The target, methanesulfonate monooxygenase from Alphaproteobacteria, or possibly one domain of it, had this sequence: MSNEEIRNIILLSCNSLDDHDFEGFLNLCVKGFKYTIKVFSPELLKDMVWLEHDYEGLKVLFEELPDHLQRNEKISRQLSYPLVETSAKKIKVTTNFCVYKTDLDGKSSIFCIGNYIDNVCYINNKYFLKERVVHLETRDLGIGLHVPI

The starting design was a 70-residue minibinder: DRRVDQLVEILRRVTDDEKIIREYEERAEANAANSSKRELAQMLVDVAQPRFDMYQRQAADLLVSRLLRQ

The predicted pose of the binder on its target:
Amino acid sequence: MSNEEIRNIILLSCNSLDDHDFEGFLNLCVKGFKYTIKVFSPELLKDMVWLEHDYEGLKVLFEELPDHLQRNEKISRQLSYPLVETSAKKIKVTTNFCVYKTDLDGKSSIFCIGNYIDNVCYINNKYFLKERVVHLETRDLGIGLHVPI
Amino acid sequence: DRRVDQLVEILRRVTDDEKIIREYEERAEANAANSSKRELAQMLVDVAQPRFDMYQRQAADLLVSRLLRQ
């Protein structure tokens, strides 16, 4: 059942972000946590790095989020069943996502789609996020992006 | 070089930092005779990425992608 505990960490991380419980999100992460947003460019044939933060960088980012963006739209993630791949040294979890935005009038729309590639570690009988790479399929997020994704 | 001029125009739409623009233009013109349009665009990304925030990176990526698809 360790895979279900691993899957629960992924699901809890996303619920925390949806609920703007950023302290709860960071509590699921190790202090060495790394967060990256990548977008593949077929025209340049490479992954483009759009955002890169460590734990402290994310903490600052969360503290600086504008209040009006937090009030005006509700973010809601829908996830695939997380695919867990365990090796001797590494727990890799791949999860597909669709992020929806719901405005004050109740209209829901797709904000972005992609997948998480998460590195999970086991410390003191508990699972933690060590790294998250967000691979966006969506290449135009418009104005008012709410990070992290 | 017309290709370099197009890529410099993209940079001007994304940033006001003349140091970034000049650094790219000098590098691109120095290599233009031996570079494809994609390689000149890659030089733009290399110069800009360490200095750009996420919104600038998205804008540059979209504009470069449109130019390369022409």

The site combined target strand residues, including M48, V49, W50 and L51, with two loops, one carrying E43 and L44 and the other running from R139 to L145. The binder faced it with its third and fourth helices. All structures and outcomes here were computational predictions, and none was measured in an experiment. Each design was compared with the parent, meaning the best design up to that point.

The first swap was S to T at position 65, in the binder's fourth helix, where serine hydrogen-bonded to target E43 and R139. The modelled interaction got weaker. Threonine kept the bond to R139 but lost the one to E43, perhaps because its extra methyl group fitted awkwardly.

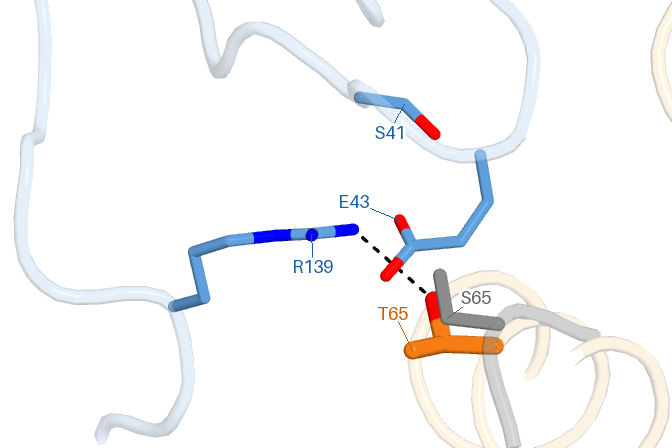
S to T at position 65 beside target S41, E43 and R139, with the old side chain gray, the new one orange and target residues blue. Dashes in these pictures mark polar contacts in a single prediction; the text follows the consensus of the predictions, so the two can differ.

Next came D to E at position 61, S to P at 65, L to Q at 68 and R to Y at 69. The old residues all lay along the fourth helix, touching target R139, E43 or L44. This design was far less likely to bind, by the model, and had no reliable placement on the target. Proline may have disrupted the helix, but no single swap could be blamed.

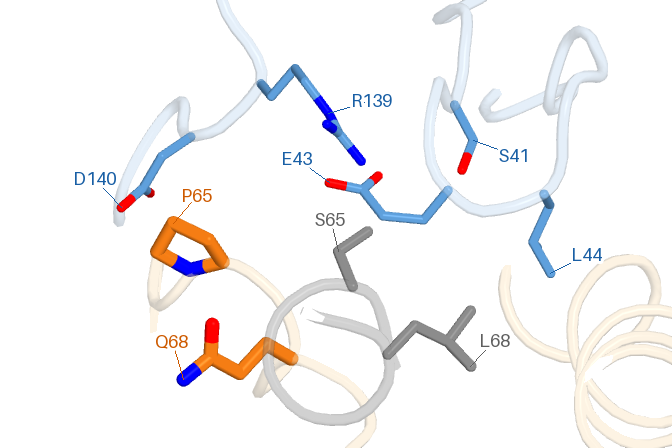
S to P at 65 and L to Q at 68, overlaid on the parent's pose, near target E43, L44 and R139.

Then came R to E at position 69. Arginine formed a salt bridge with target E43, though it also sat near the positive R139. The result was a far poorer predicted binder. Glutamate still touched E43, so attraction had probably become repulsion.

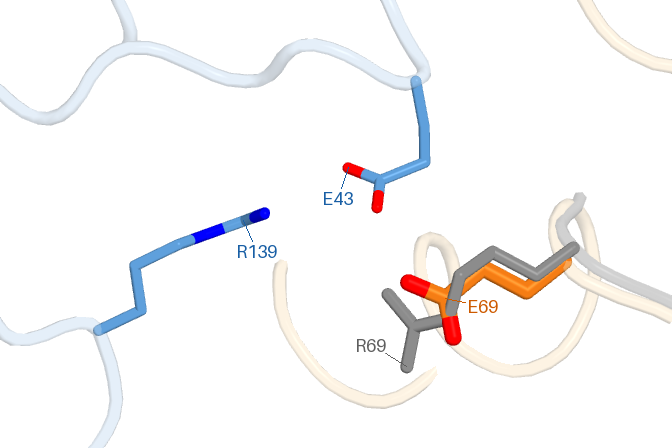
R to E at position 69, with target E43 and R139.

The same salt-bridging arginine was changed again, R to Y at position 69. This design underperformed badly in silico. Tyrosine found no lasting contact, and new contacts elsewhere, with target G144 and L44, apparently could not replace the charge pair.

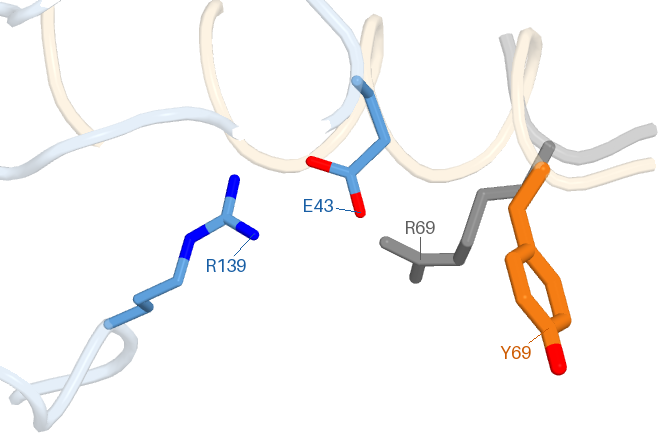
R to Y at position 69, with target E43 and R139.

One residue back, L to H at position 68 replaced a leucine resting against target E43 and L44. The swap was expected to hurt severely. The model could not place the binder with confidence, suggesting that a polar ring was a poor substitute for leucine against leucine.

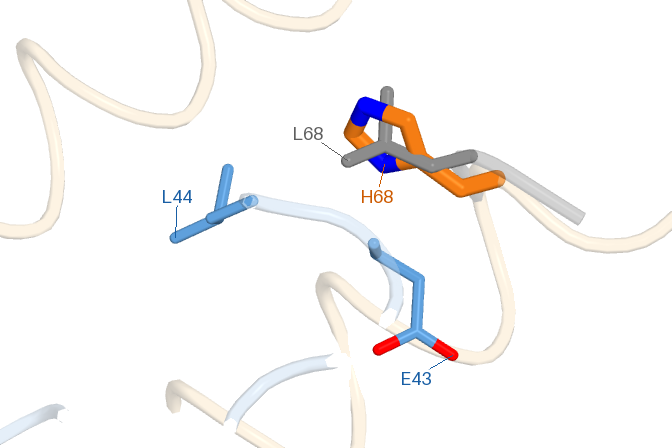
L to H at position 68, with target E43 and L44.

R to L at position 69 put a hydrophobic residue in place of target E43's salt-bridge partner. The modelled interaction weakened, though less than with glutamate or tyrosine. Leucine still leaned on E43, plausibly preserving arginine's packing without its charge, while binder Q42 lost touch with target K46.

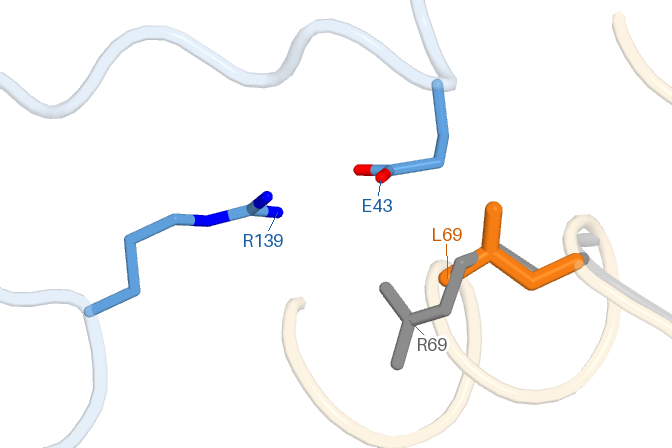
R to L at position 69, with target E43 and R139.

The next design combined Q to L at position 42, D to Q at 61 and S to G at 65. Q42, in the third helix, had touched target K46, D61 had paired with R139, and S65 had bonded to E43 and R139. It outperformed the parent in silico and took its place. Binder L42 and V64 now met target L44, Q61 lay against M48 and W50 and hydrogen-bonded to W50, and G65 only grazed E43. Added hydrophobic packing may have outweighed the lost polar bonds, though the three swaps were not separated.

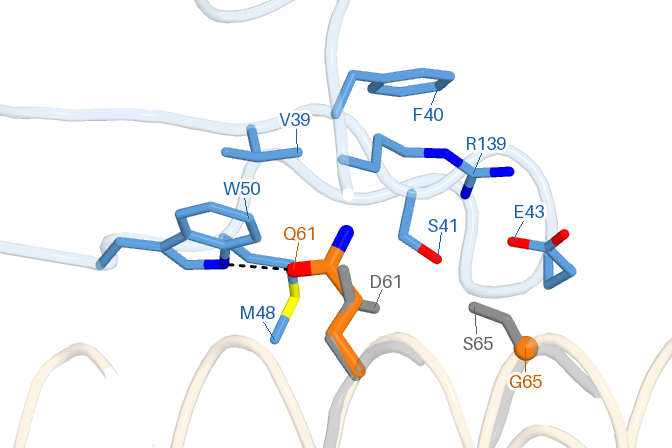
D to Q at 61 and S to G at 65, with target E43, M48, W50 and R139.

R to K at position 38 altered a third-helix residue that touched target L44 and hydrogen-bonded to its backbone. Predicted binding was essentially unchanged, and the parent stayed. Lysine kept the packing without the bond, so that bond probably mattered little.

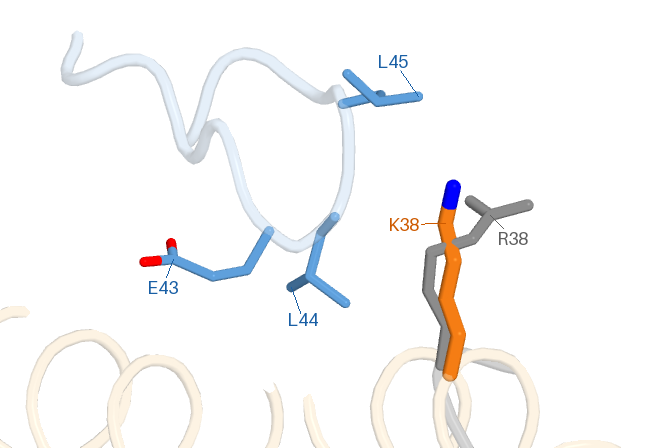
R to K at position 38, with target E43, L44 and L45.

Then came R to I at position 38, D to A at 46, R to E at 57 and L to F at 62. On the target, R38 had touched L44, D46 had brushed K46, R57 had held W50 and the V49 backbone, and L62 had met R139 and D140. By the model, binding became far less likely. No trustworthy pose emerged, leaving the cause unresolved.

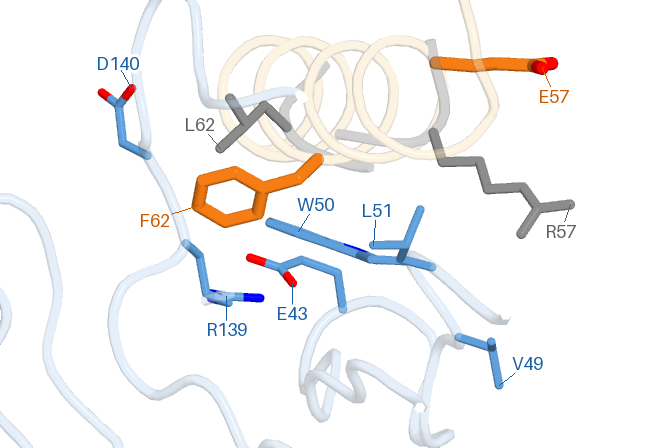
L to F at 62 and R to E at 57, with target V49, W50, R139 and D140.

Another design made D to S at position 46, M to G at 54 and L to D at 68. D46 had skimmed target K46, M54 had nestled among I37, W50 and L51, and L68 had covered E43 and L44. It was a much poorer predicted binder, with no dependable pose. Stripping two hydrophobic contacts and putting an acid beside E43 were plausible causes.

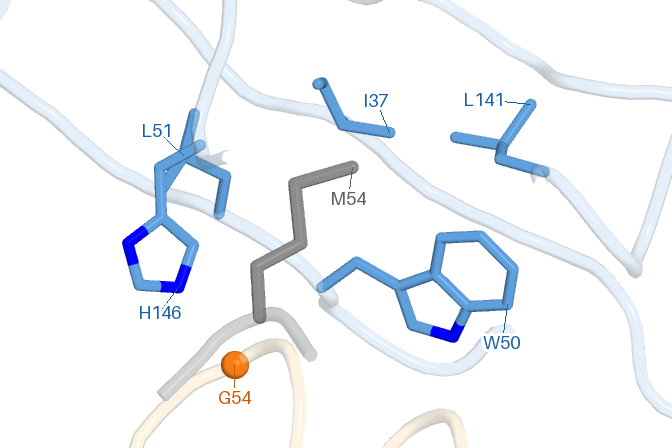
M to G at position 54, overlaid on the parent's pose, with target I37, W50 and L51.

Y to D at position 55 replaced a fourth-helix tyrosine lying against target I143. The swap was expected to help, and this design became the parent. Aspartate made only glancing contact with target G142 to H146, so contacts did not explain the gain. A smaller residue may simply have suited this loop.

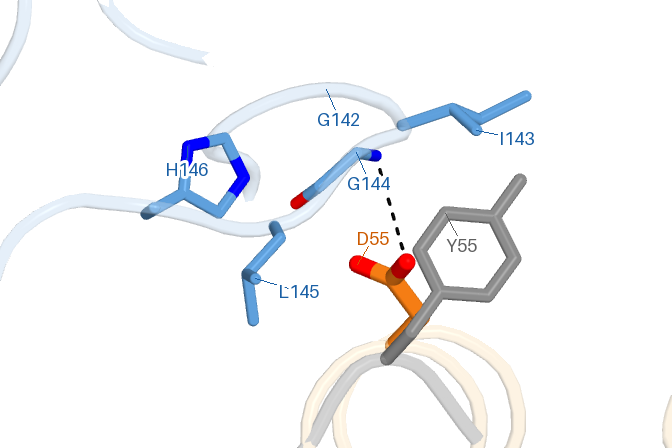
Y to D at position 55, along target G142 to H146.

Next were Q to F at position 49, M to F at 54 and A to R at 59. Q49 had grazed target M48 and V49, M54 had touched I37, W50 and L51, and A59 had no regular partner. The design performed about the same in silico and was not kept. F49 settled on target M48, F54 met I37, W50, L141 and L145, and R59 found no partner. The extra packing brought no net predicted gain.

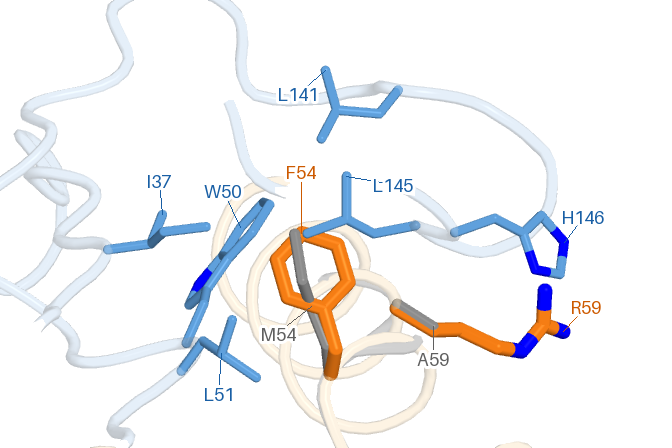
M to F at 54 and A to R at 59, with target I37, W50, L141 and L145.

The following design made R to V at position 38, R to W at 57 and Q to N at 58. R38 had touched target L44 and bonded to the E43 backbone. R57 and Q58 had flanked target W50, bonding to the backbone at V49 and at L141 and G142, respectively. The modelled interaction got weaker. V38 hardly reached the target, W57 packed without the V49 bond, and N58 traded the G142 bond for one to D140. Binder Q61 also lost its bond to W50. Those lost hydrogen bonds may together have been the cost.

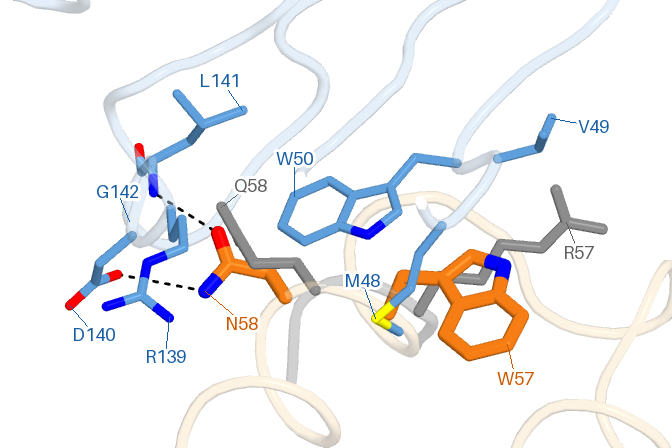
Q to N at 58 and R to W at 57, with target V49, W50, D140, L141 and G142.

A to G at position 28 changed a second-helix residue with no steady partner on the target. Predicted binding held level, and the swap was dropped. Glycine made no contact either, as suited a position away from the site.

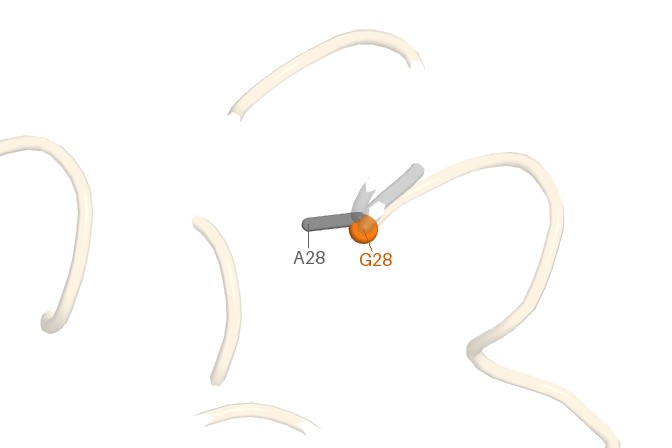
A to G at position 28, with no target residue close enough to draw.

Then D to G at position 16 and K to S at 19 joined Q to F at 49 and M to F at 54. D16, in a loop, and K19, in the second helix, were off the interface. Q49 had skimmed target M48 and V49, and M54 had met I37, W50 and L51. This was a better predicted binder and became the parent. F49 covered target M48, and F54 touched W50, L51, L141 and L145. The same phenylalanines had brought no gain alongside R59, so omitting that arginine or adding the distant swaps may have mattered. The contacts could not say which.

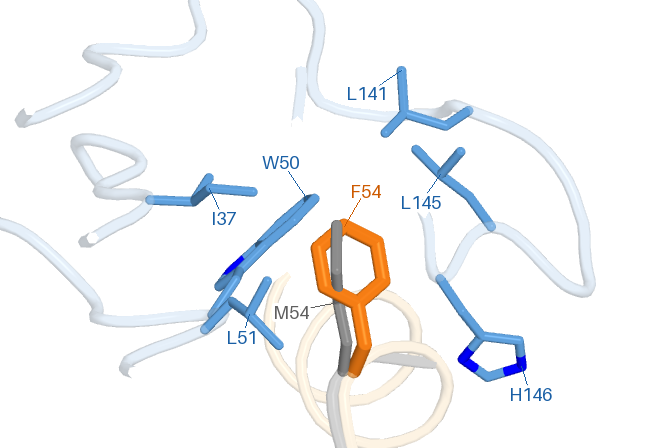
M to F at position 54, with target W50, L51, L141 and L145.

V to L at position 45, F to Y at 49 and V to M at 64 followed. V45 and F49 had both rested on target M48, and V64 had brushed L44. The design underperformed heavily in silico. The binder adopted a different pose, with L45 hardly touching M48 and both Y49 and M64 reaching W50. The larger side chains may not have fitted the original arrangement.

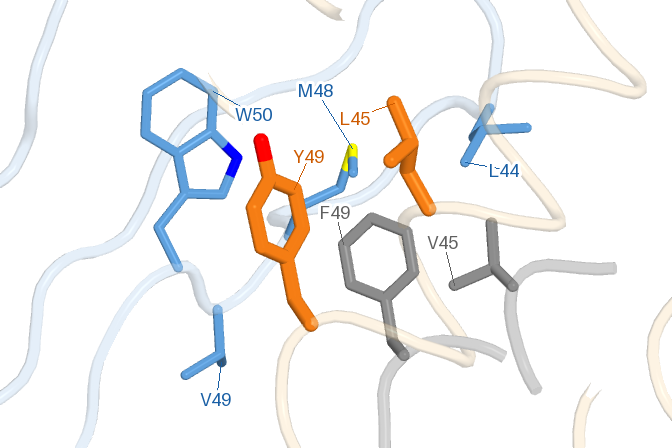
F to Y at 49 and V to L at 45, with target L44, M48, V49 and W50.

Another set was D to K at position 55, G to A at 65 and R to K at 69. In this parent D55 bonded to the target G144 backbone, G65 grazed E43, and R69 paired with E43. These swaps were expected to hurt greatly. K55 bonded to the G142 and G144 backbone, A65 touched E43, and K69 kept the salt bridge, so contacts explained little. Possible costs were K69's nearness to target R139 and binder Q58's lost bond to G142.

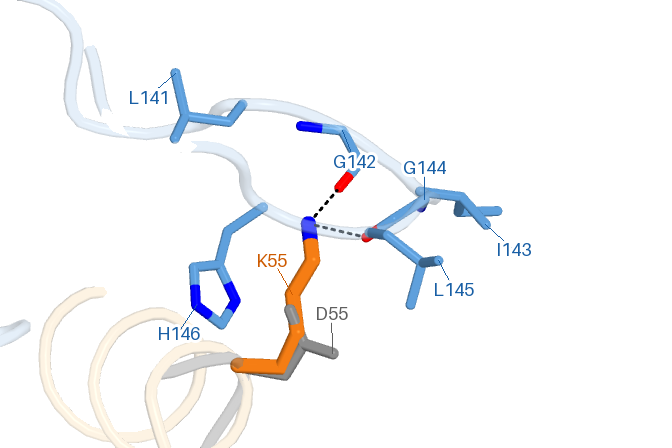
D to K at position 55, along target L141 to H146.

Next came V to L at position 45, Q to N at 58 and R to I at 69. V45 had touched target M48, Q58 had bonded to the L141 and G142 backbone, and R69 had paired with E43. The modelled interaction got much weaker. L45 still met M48, but the shorter N58 bonded to the R139 backbone instead, and I69 could form no salt bridge. Both polar losses probably contributed.

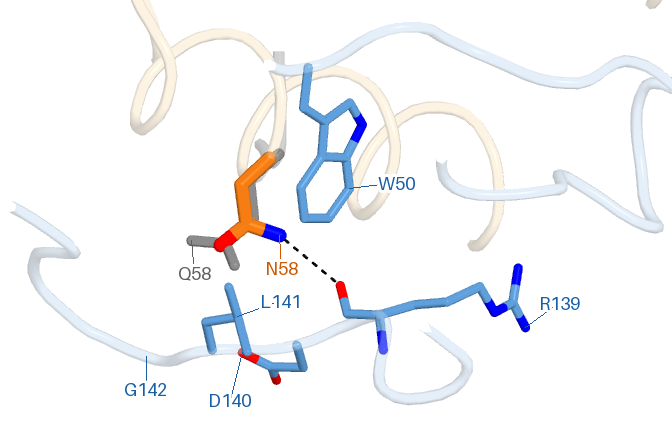
Q to N at position 58, with target W50, R139, L141 and G142.

Then came V to F at position 45, R to K at 57 and Q to Y at 61. V45 had rested on target M48, R57 had bonded to the V49 backbone, and Q61 had bonded to W50 and the F40 backbone. By the model, this design was far less likely to bind. F45 added contact with L44, K57 bonded to the W50 backbone instead, and Y61 spread widely and bonded to R139. Yet Y61 made no bond to W50, and binder D46 lost its salt bridge with target K46. The added bulk may have displaced better-fitting interactions.

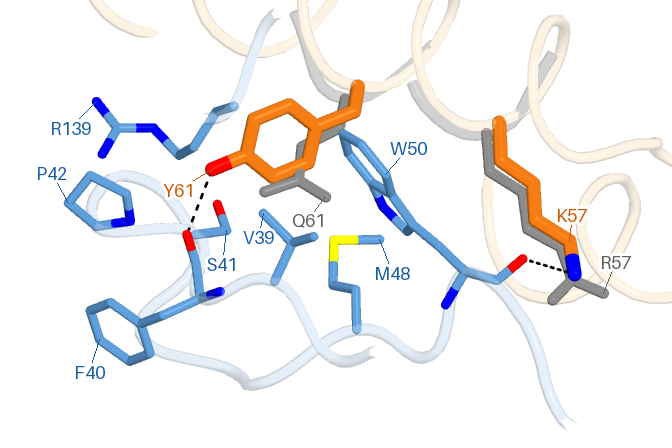
Q to Y at 61 and R to K at 57, with target F40, M48, W50 and R139.

The best design overall carried G16, S19, L42, F49, F54, D55, Q61 and G65. It was a far better predicted binder than the start, with a confidently modelled interface, and had this sequence: DRRVDQLVEILRRVTGDESIIREYEERAEANAANSSKRELALMLVDVAFPRFDFDQRQAAQLLVGRLLRQ

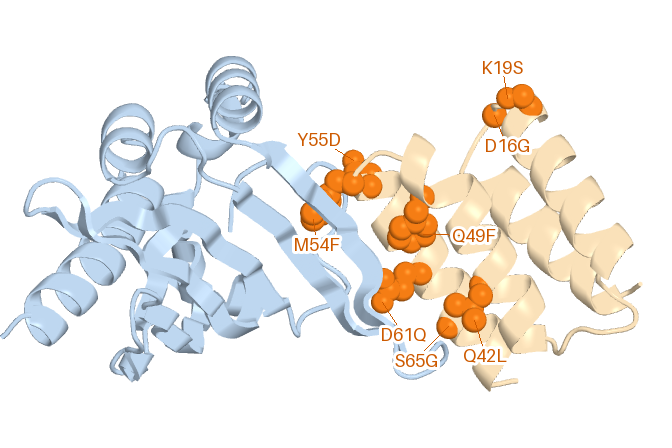
The whole final complex, with the target pale blue, the binder pale orange and side chains that differ from the start as orange spheres.

So what did this target want? The predictions favored hydrophobic cover: binder L42 and L68 on target L44, V45 and F49 on M48, and F54 among W50, L51, L141 and L145. Around target W50, they favored long polar side chains, R57, Q58 and Q61, that could pack on the ring while hydrogen-bonding to nearby backbone. They also favored arginine at binder position 69 for target E43, aspartate over tyrosine at 55, and very little bulk at 65.

The clearest things to avoid, by the model, were an acidic or uncharged residue at position 69 and histidine in place of L68. Enlarging V45 and shortening Q58 also looked unfavorable, although those swaps only ever came with others.